Substitutions in a minibinder against an N-acetyltransferase domain

The site posed a problem of mixed chemistry. Its loops were largely polar and acidic, with a proline and an alanine offering small nonpolar footholds, so a binder had to cover these while leaving the nearby charged groups either paired or in water. The target was an N-acetyltransferase domain-containing protein from Pseudomonadota, and the binder had 91 residues.

Target sequence: MASVEIREETPLQDDVRALIAELNAFLEPLCPPEFRFCMTAEEMAEPNTTVFVARRNGVAIGCGALLRHDAELAEVKRMYVRATEQGRGVGGAILERIVARAEEEGIAILKLETGDQQPAACKIYERAGFRLCPAFADYPESPYSVFYEKPLARSVAA

Starting binder sequence: LKKLEDGYSPVIAKFTLSDGTRVVAWIYKVGDIVLVAAAPKKRRKWTEKEKKEVKERVKEILKEQGFEFDGTEKEKRGQLWFRFRRRRHHR

Predicted structure:
């Protein structure tokens, strides 16, 4: 049985760019442009961001990103799993890797924004211990957005 | 600071400024180029003195790793950004 491997990778690869393009196309009809908060692949390659890519037999099937705002706050961005792989725990596995990395770095809280028409995504976040919160950082209040947060158990580094 | 290696995840440096402000820096190496993003521990506006101190501290850290500031910098979303290049000659 082929397992899913999740690794920290550059987003500047053709197959990862294709996942990002699929996510962008999925989001386009769901909200007006001023309430879409998409990172480009180039922005995802910046030093404040770590990208996780899920692969099955070498094929990229999903991704997610840890965007760091400061030492205490980071954000989960660009979560996507291809339709043919949804419902198989891949999204939850990516999210677990993001949480683990944030805890390793001593981040105090993770936050995220997601669309209000994505109940499956909301369920994944809620099962992972995220809970509703107000808009954060520079996000506007929006009828198209739902915001979640997860306080983290900080790792004590030697 | 750990030895910088090419990678897809940053190396993290932490330091404290003279006014007590704690800073985190994410340092990412791609070949001969190093990119740095720095933020205060908790998001707030930088004073001009703080920006100067952060720049000098990052320059010092990267000089020890064989890199020098190439003049490229910016401020974006409360973070300071710097670019460095590998020093070509050793004396």
């Amino acid at each position: 049985m082929a397992s899913v491997e999740i690794r920290e990778e550059t987003p500047l690869q053709d197959d990862v760019r294709a996942l990002i393009a699929e996510l962008n196309a999925f989001l386009e009809p769901l909200c007006p442009p001023e309430f879409r908060f998409c990172m480009t692949a180039e922005e995802m390659a910046e030093p404040n961001t770590t990208v996780f890519v899920a692969r099955r037999n070498g094929v990229a099937i999903g991704c997610g990103a840890l965007l760091r705002h400061d030492a205490e706050l980071a954000e989960v961005k660009r979560m996507y799993v291809r339709a043919t792989e949804q419902g198989r725990g891949v999204g939850g596995a990516i999210l677990e890797r993001i949480v683990a990395r944030a805890e390793e770095e001593g981040i105090a809280i993770l936050k995220l924004e997601t669309g209000d028409q994505q109940p499956a995504a909301c369920k994944i976040y809620e099962r992972a211990g995220f809970r509703l919160c107000p808009a954060f950082a520079d996000y506007p209040e929006s009828p198209y957005s739902v915001f979640y947060e997860k306080p983290l158990a900080r790792s004590v580094a030697a | 600071l750990k030895k910088l290696e090419d990678g897809y995840s940053p190396v993290i440096a932490k330091f404290t400024l003279s006014d007590g402000t704690r800073v985190v820096a994410w340092i990412y190496k791609v070949g001969d180029i190093v990119l740095v993003a720095a933020a205060p521990k908790k998001r707030r506006k930088w004073t001009e003195k703080e920006k100067k101190e952060v720049k000098e501290r990052v320059k010092e850290i990267l000089k020890e790793q064989g890199f020098e500031f190439d003049g490229t910098e910016k401020e974006k979303r409360g973070q300071l950004w710097f670019r460095f290049r590998r020093r070509r000659h050793h004396r």

The starting binder laid its strands across two target loops, one bearing Glu46, Pro47 and Asn48, the other running from the strand residue Arg68 through Asp70 and Ala71 to Glu72. A binder loop around Ser9 reached the target's Glu8, Thr50 and Arg101. All structures and effects described here came from computation, and none from experiment. Each mutant was made from the baseline, the best binder up to that point, and compared with it.

Mutant 1. Due to the substitution of leucine 35 to phenylalanine, the predicted interaction was undermined. Both side chains rested on target Pro47 from the binder's third strand, so the ring found no new partner. Binder Ala37 and Arg43 gained contacts, but Ser9 lost its hydrogen bond to target Arg101 and Trp81 left target Asn48. The extra bulk may have shifted the sheet. Leucine was kept.

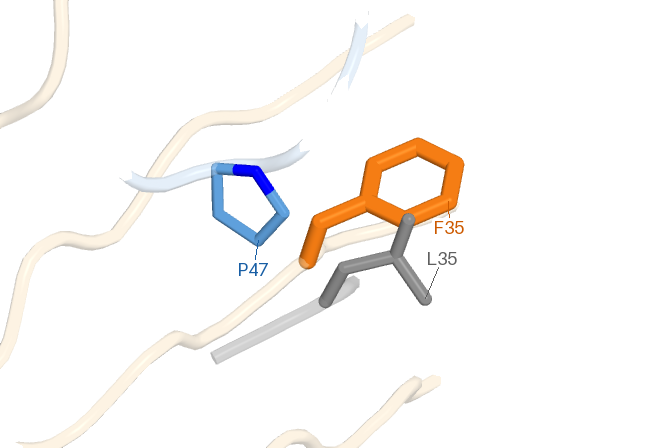
Leucine 35 to phenylalanine beside target Pro47, with the old side chain gray, the new one orange and target residues blue, as in all the close-ups. Throughout, dashed lines are the polar contacts of just the one model drawn; the discussion ignores those that don't recur across predictions.

Mutant 2. The modelled grip of the lysine 41 to leucine variant loosened. This loop lysine had lain against target Ala71 and Glu72 and shared a backbone-to-backbone hydrogen bond with Ala71. The mutant could not be placed on the target with confidence, so its contacts were unknown. A branched, wholly nonpolar side chain plausibly made a poor neighbor for the glutamate.

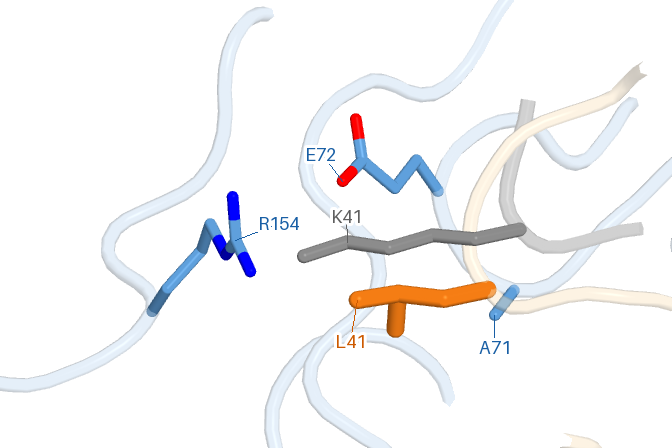
Lysine 41 to leucine, with target Ala71, Glu72 and Arg154.

Mutant 3. Serine 9 to glutamine was likely neutral for binding, relative to the baseline. The loop serine had hydrogen-bonded to target Glu8, Thr50 and Arg101. The longer glutamine gave up Glu8, kept the other two and added bonds to target Arg68 and Glu105, while binder Trp81 slipped off target Pro47. New hydrogen bonds often just replace bonds to water, which may explain the lack of gain. Serine stayed.

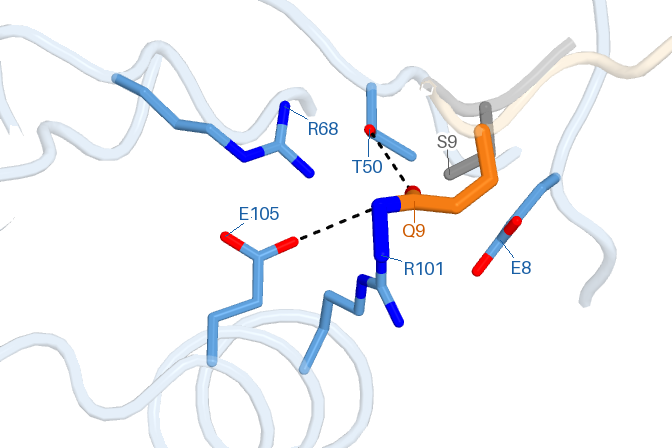
Serine 9 to glutamine, with target Glu8, Thr50, Arg68, Arg101 and Glu105.

Mutant 4. Together, proline 10 to leucine, tyrosine 28 to histidine, alanine 39 to arginine and glutamine 79 to glutamate made the predicted interaction much weaker, and no reliable bound arrangement emerged. Binder Pro10, Tyr28 and Ala39 had touched target Arg68, Pro47 and Asp70, respectively. Binder Gln79 had hydrogen-bonded to target Asn48 and the backbone of Arg68 and His69, and glutamate would lack its ability to donate such bonds. No single substitution could be blamed, and all were dropped.

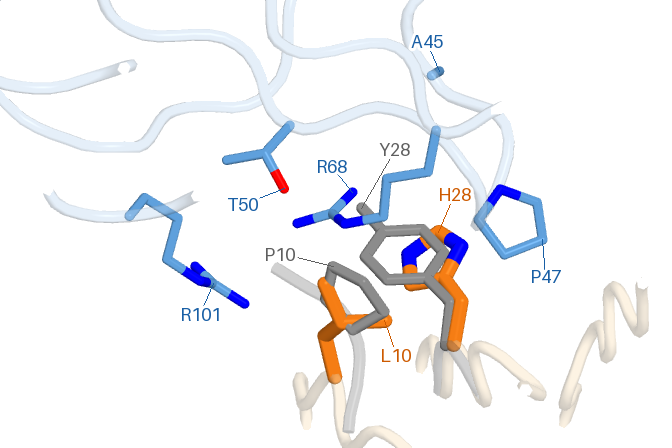
Tyrosine 28 to histidine and proline 10 to leucine, overlaid on the baseline pose, with target Ala45, Pro47, Thr50, Arg68 and Arg101.

Mutant 5. With tryptophan 26 changed to histidine, the computed interaction was severely undermined. From the binder's second strand, the indole had spanned target Asn48, Arg68 and Asp70, bridging the two loops. The mutant had no trustworthy position on the target. A small, polar imidazole was probably unable to cover the same surface.

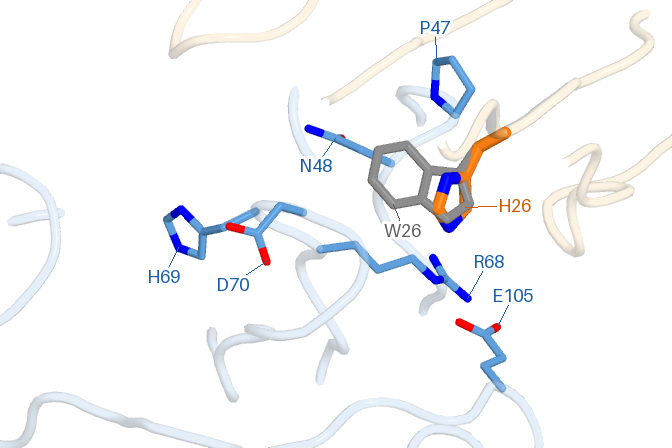
Tryptophan 26 to histidine, overlaid on the baseline pose, with target Pro47, Asn48, Arg68, His69, Asp70 and Glu105.

Mutant 6. In the variant combining tyrosine 8 to phenylalanine, leucine 35 to tyrosine, valine 36 to glycine and lysine 41 to arginine, the predicted grip loosened greatly. Binder Tyr8 had lain on target Glu9 and Thr10, Leu35 on target Pro47, and Lys41 on target Ala71 and Glu72, while Val36 only grazed Pro47. The new complex was too uncertain to interpret. Glycine can destabilize a strand, and a ring at 35 had already fared poorly, but neither cause was isolated. The starting design remained the baseline.

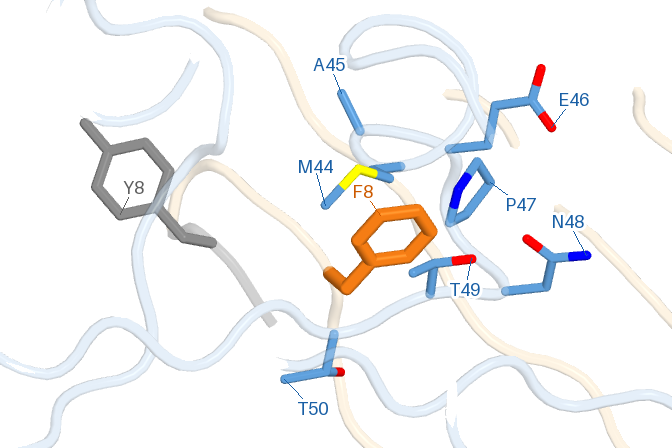
Tyrosine 8 to phenylalanine, overlaid on the baseline pose, with target residues Met44 through Thr50.

Mutant 7. Tryptophan 81 to phenylalanine was predicted to be highly beneficial for binding. On the binder's sixth strand, tryptophan had covered target Glu46, Pro47 and Asn48, and phenylalanine retained Glu46 and Asn48. Binder Ala37 now reached Asn48 too, and binder Lys74 formed a salt bridge with Glu46. The smaller ring seemed to let its neighbors settle closer to this loop. This mutant became the baseline.

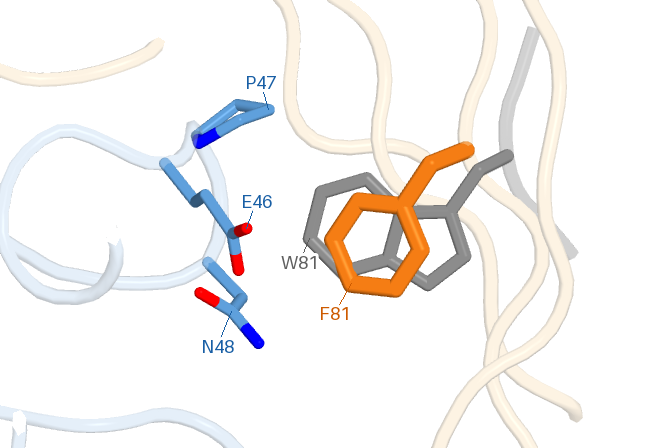
Tryptophan 81 to phenylalanine, with target Glu46, Pro47 and Asn48.

Mutant 8. Relative to the new baseline, alanine 39 to tyrosine made the modelled interaction far weaker. The alanine's methyl group had sat against target Asp70 from the third strand. With tyrosine, no dependable placement was found, most likely because the space could not hold a large side chain. Arginine at this position had also been part of the unfavorable mutant 4.

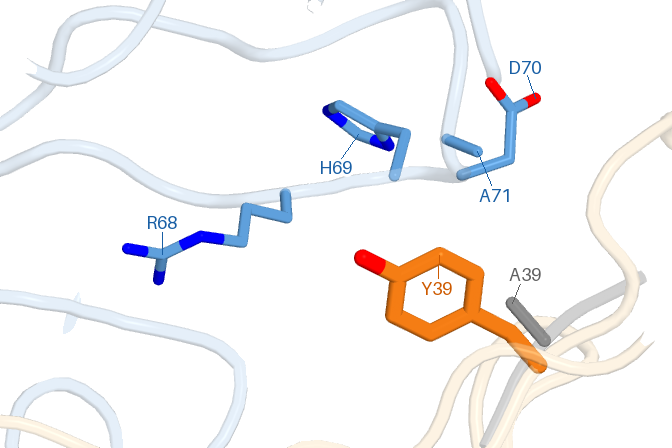
Alanine 39 to tyrosine, with target Arg68, His69, Asp70 and Ala71.

Mutant 9. After the substitution of serine 9 to tyrosine, the predicted interaction was essentially undisturbed. Hydrogen bonds to target Glu8 and Arg101 gave way to simple packing against Glu8. Since glutamine had also made little difference, this loop position appeared to depend on no particular set of hydrogen bonds. Serine was retained.

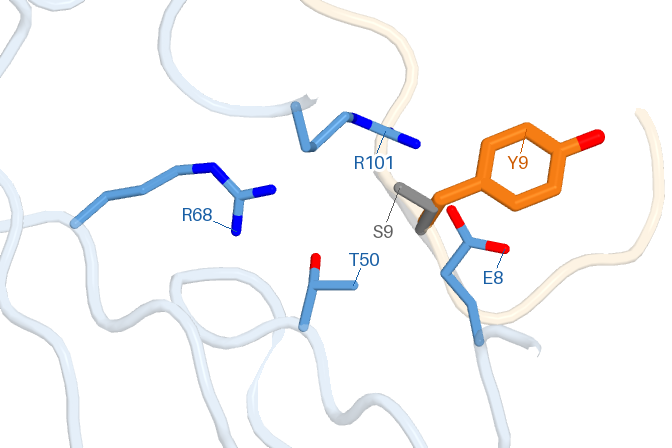
Serine 9 to tyrosine, with target Glu8, Thr50, Arg68 and Arg101.

Mutant 10. The computed grip of the tryptophan 26 to phenylalanine variant loosened. Phenylalanine still met target Pro47, Asn48 and Arg68 but no longer reached Asp70. Binder Ala37 also lost target Asn48, though Ser9 regained a hydrogen bond to target Thr50. Taken with the histidine result, this suggested that the position needed the full breadth of the indole, so tryptophan stayed.

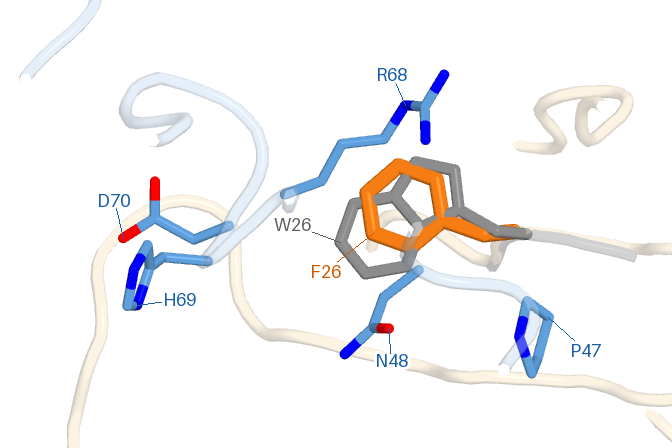
Tryptophan 26 to phenylalanine, with target Pro47, Asn48, Arg68, His69 and Asp70.

Mutant 11. Lysine 41 to histidine was likely beneficial for binding. In this baseline, the lysine touched only target Ala71. Histidine preserved that contact and the backbone hydrogen bond, and it both lay against and hydrogen-bonded to target Glu72. Elsewhere, binder Ser9 picked up target Thr50 and Ala37 lost target Asn48. A compact ring able to donate a hydrogen bond, as leucine could not, apparently suited the glutamate. His41 joined Phe81 in the baseline.

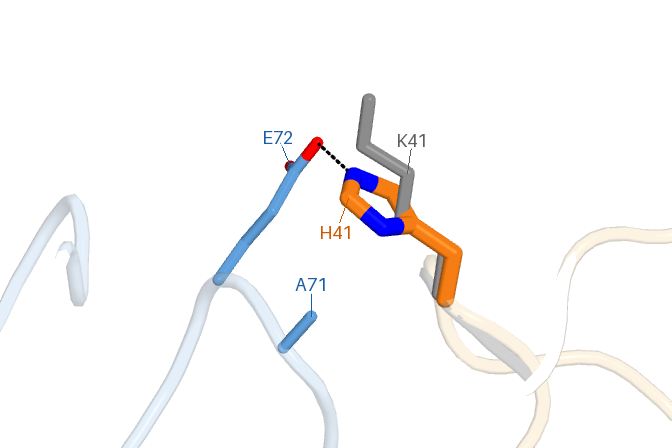
Lysine 41 to histidine, with target Ala71 and Glu72.

Mutant 12. Isoleucine 33 to valine made the predicted interaction neither stronger nor weaker. Neither residue, on the third strand, made lasting contact with the target, and both are branched side chains well suited to a sheet. The substitution was not adopted.

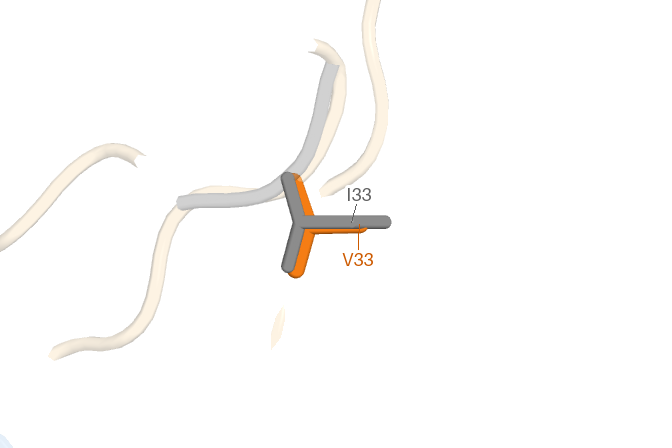
Isoleucine 33 to valine, with no target residue near enough to be drawn.

Mutant 13. Owing to alanine 37 to tryptophan, the modelled interaction was sharply undermined. The third-strand alanine had touched only target Pro47, whereas tryptophan spread over Glu46, Pro47 and Asn48. In doing so, it appeared to displace binder Phe81, which lost both Glu46 and Asn48. Two rings were probably competing for one patch, and alanine was kept.

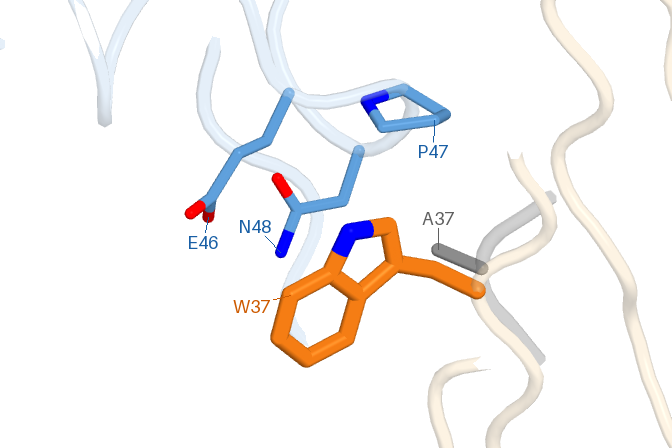
Alanine 37 to tryptophan, with target Glu46, Pro47 and Asn48.

Mutant 14. The predicted grip of the glycine 7 to serine variant neither tightened nor loosened. This loop position had no persistent target contact before or after, so the added hydroxyl presumably faced water. The baseline was unchanged.

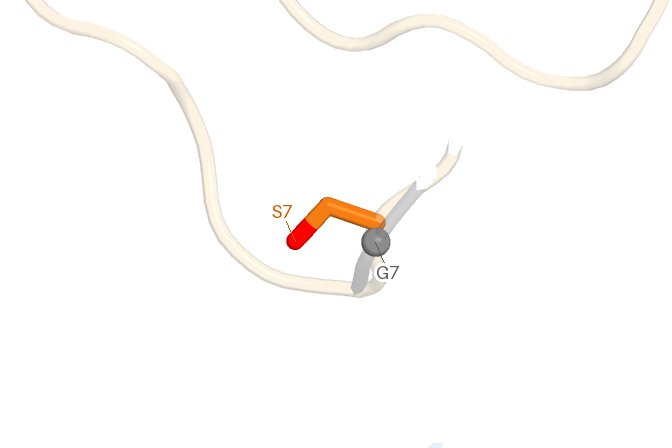
Glycine 7 to serine, with no target residue within drawing range.

Mutant 15. Tyrosine 8 to phenylalanine was likely neutral for binding. Either ring lay on target Glu9 and Thr10, implying that the hydroxyl contributed little. Although tested on a later baseline, the substitution now looked an unlikely cause of the loss in mutant 6. Tyrosine stayed.

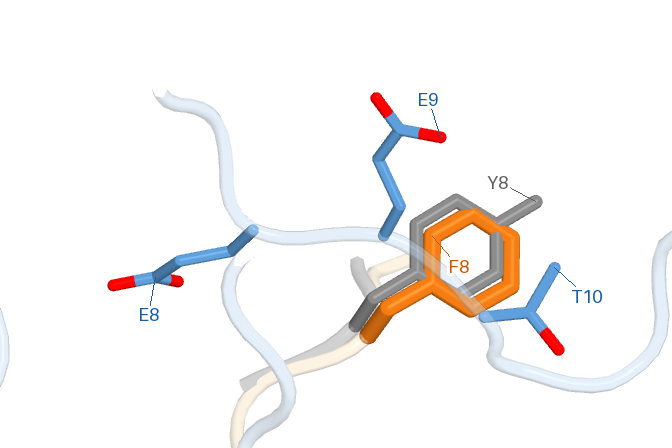
Tyrosine 8 to phenylalanine, with target Glu8, Glu9 and Thr10.

Mutant 16. Relative to the baseline, leucine 35 to glutamate left the computed interaction about as strong. Glutamate still rested on target Pro47, perhaps through its methylene groups, with the charge toward water. Set beside the phenylalanine result, this suggested that bulk mattered more here than polarity. Leucine was retained.

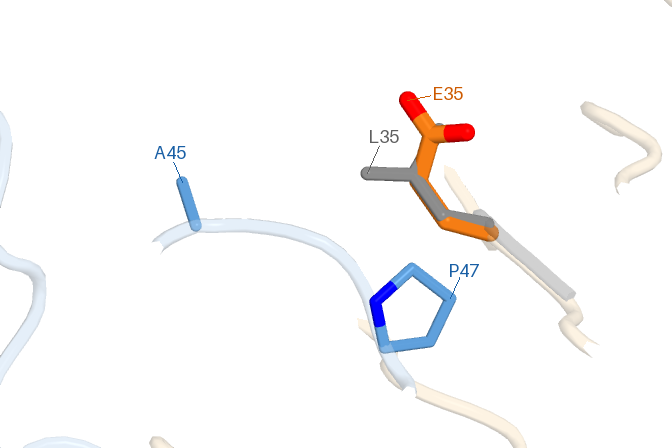
Leucine 35 to glutamate, with target Ala45 and Pro47.

Mutant 17. On changing tyrosine 8 to histidine, the predicted interaction was again undisturbed. Histidine kept target Glu9 and Thr10 and also touched Glu8, to no evident benefit. All three rings seemed to serve equally in this loop, and the baseline stood.

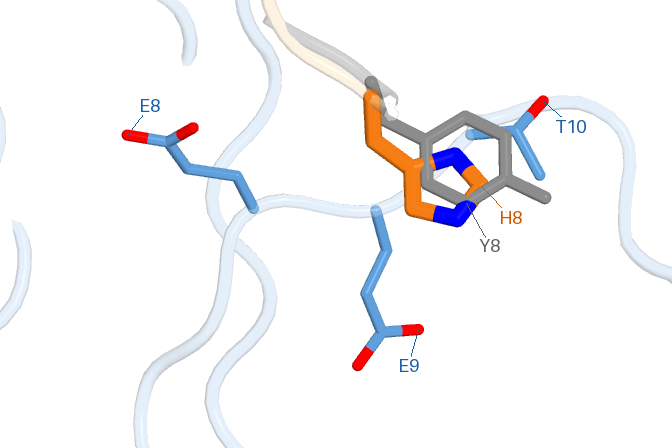
Tyrosine 8 to histidine, with target Glu8, Glu9 and Thr10.

Mutant 18. In the variant combining glycine 7 to serine, alanine 13 to valine, tyrosine 28 to arginine and arginine 77 to lysine, the modelled grip tightened. On the second strand, Arg28 kept tyrosine's contact with target Pro47 and added hydrogen bonds to the backbone of target Ala45 and Glu46. Binder Ser7, neutral when tried alone, only brushed target Glu8, and Val13 stayed clear of the target. Lys77 gave up a marginal contact with target Asp138, and binder Trp26 lost Pro47. Arginine's donors suit backbone carbonyls, making it a plausible source of the gain, but it was never tested alone. All four substitutions were carried forward.

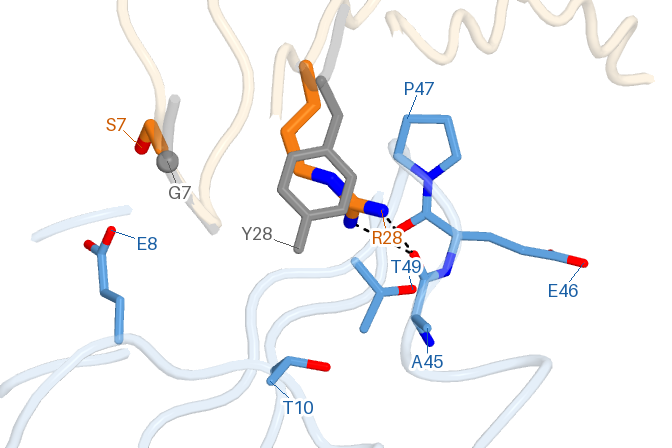
Tyrosine 28 to arginine and glycine 7 to serine, with target Glu8, Thr10, Ala45, Glu46, Pro47 and Thr49.

Mutant 18 was the best design overall. It carried Ser7, Val13, Arg28, His41, Lys77 and Phe81, had a confidently modelled interface, and was predicted to bind far better than the starting design.

Final binder sequence: LKKLEDSYSPVIVKFTLSDGTRVVAWIRKVGDIVLVAAAPHKRRKWTEKEKKEVKERVKEILKEQGFEFDGTEKEKKGQLFFRFRRRRHHR

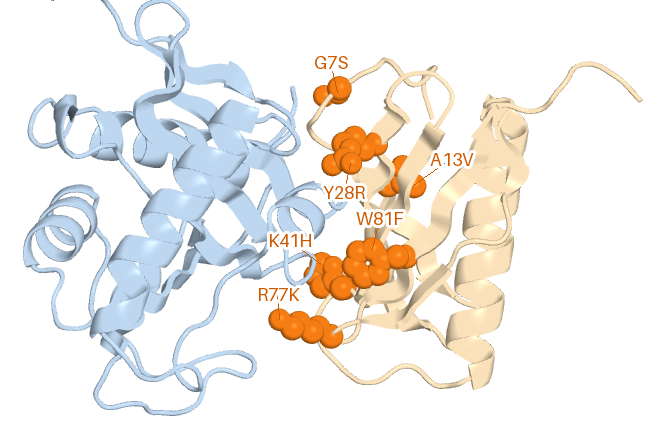
The whole final complex, with the target pale blue, the binder pale orange and the side chains that differed from the start as orange spheres.

The predictions favored a binder that fitted both target loops without crowding them. At binder position 26, they favored a broad tryptophan across target Asn48, Arg68 and Asp70, and at 81 the smaller phenylalanine against target Glu46, Pro47 and Asn48. Histidine was preferred at 41, bonding to target Ala71 and Glu72. Arginine at 28, reaching the backbone of target Ala45 and Glu46, was supported only in combination.

The final model also paired binder Arg43, Lys74 and Lys76 with target Asp138, Glu46 and Glu43, respectively, and kept the hydrogen bonds of binder Gln79, though none of these was varied alone. Binder positions 7, 8, 9 and 33 tolerated the single substitutions tried, and 35 accepted leucine or glutamate. The predictions argued against smaller rings at 26, leucine at 41, phenylalanine at 35, and bulky side chains in place of the alanines at 37 and 39, which sat against target Pro47 and Asp70.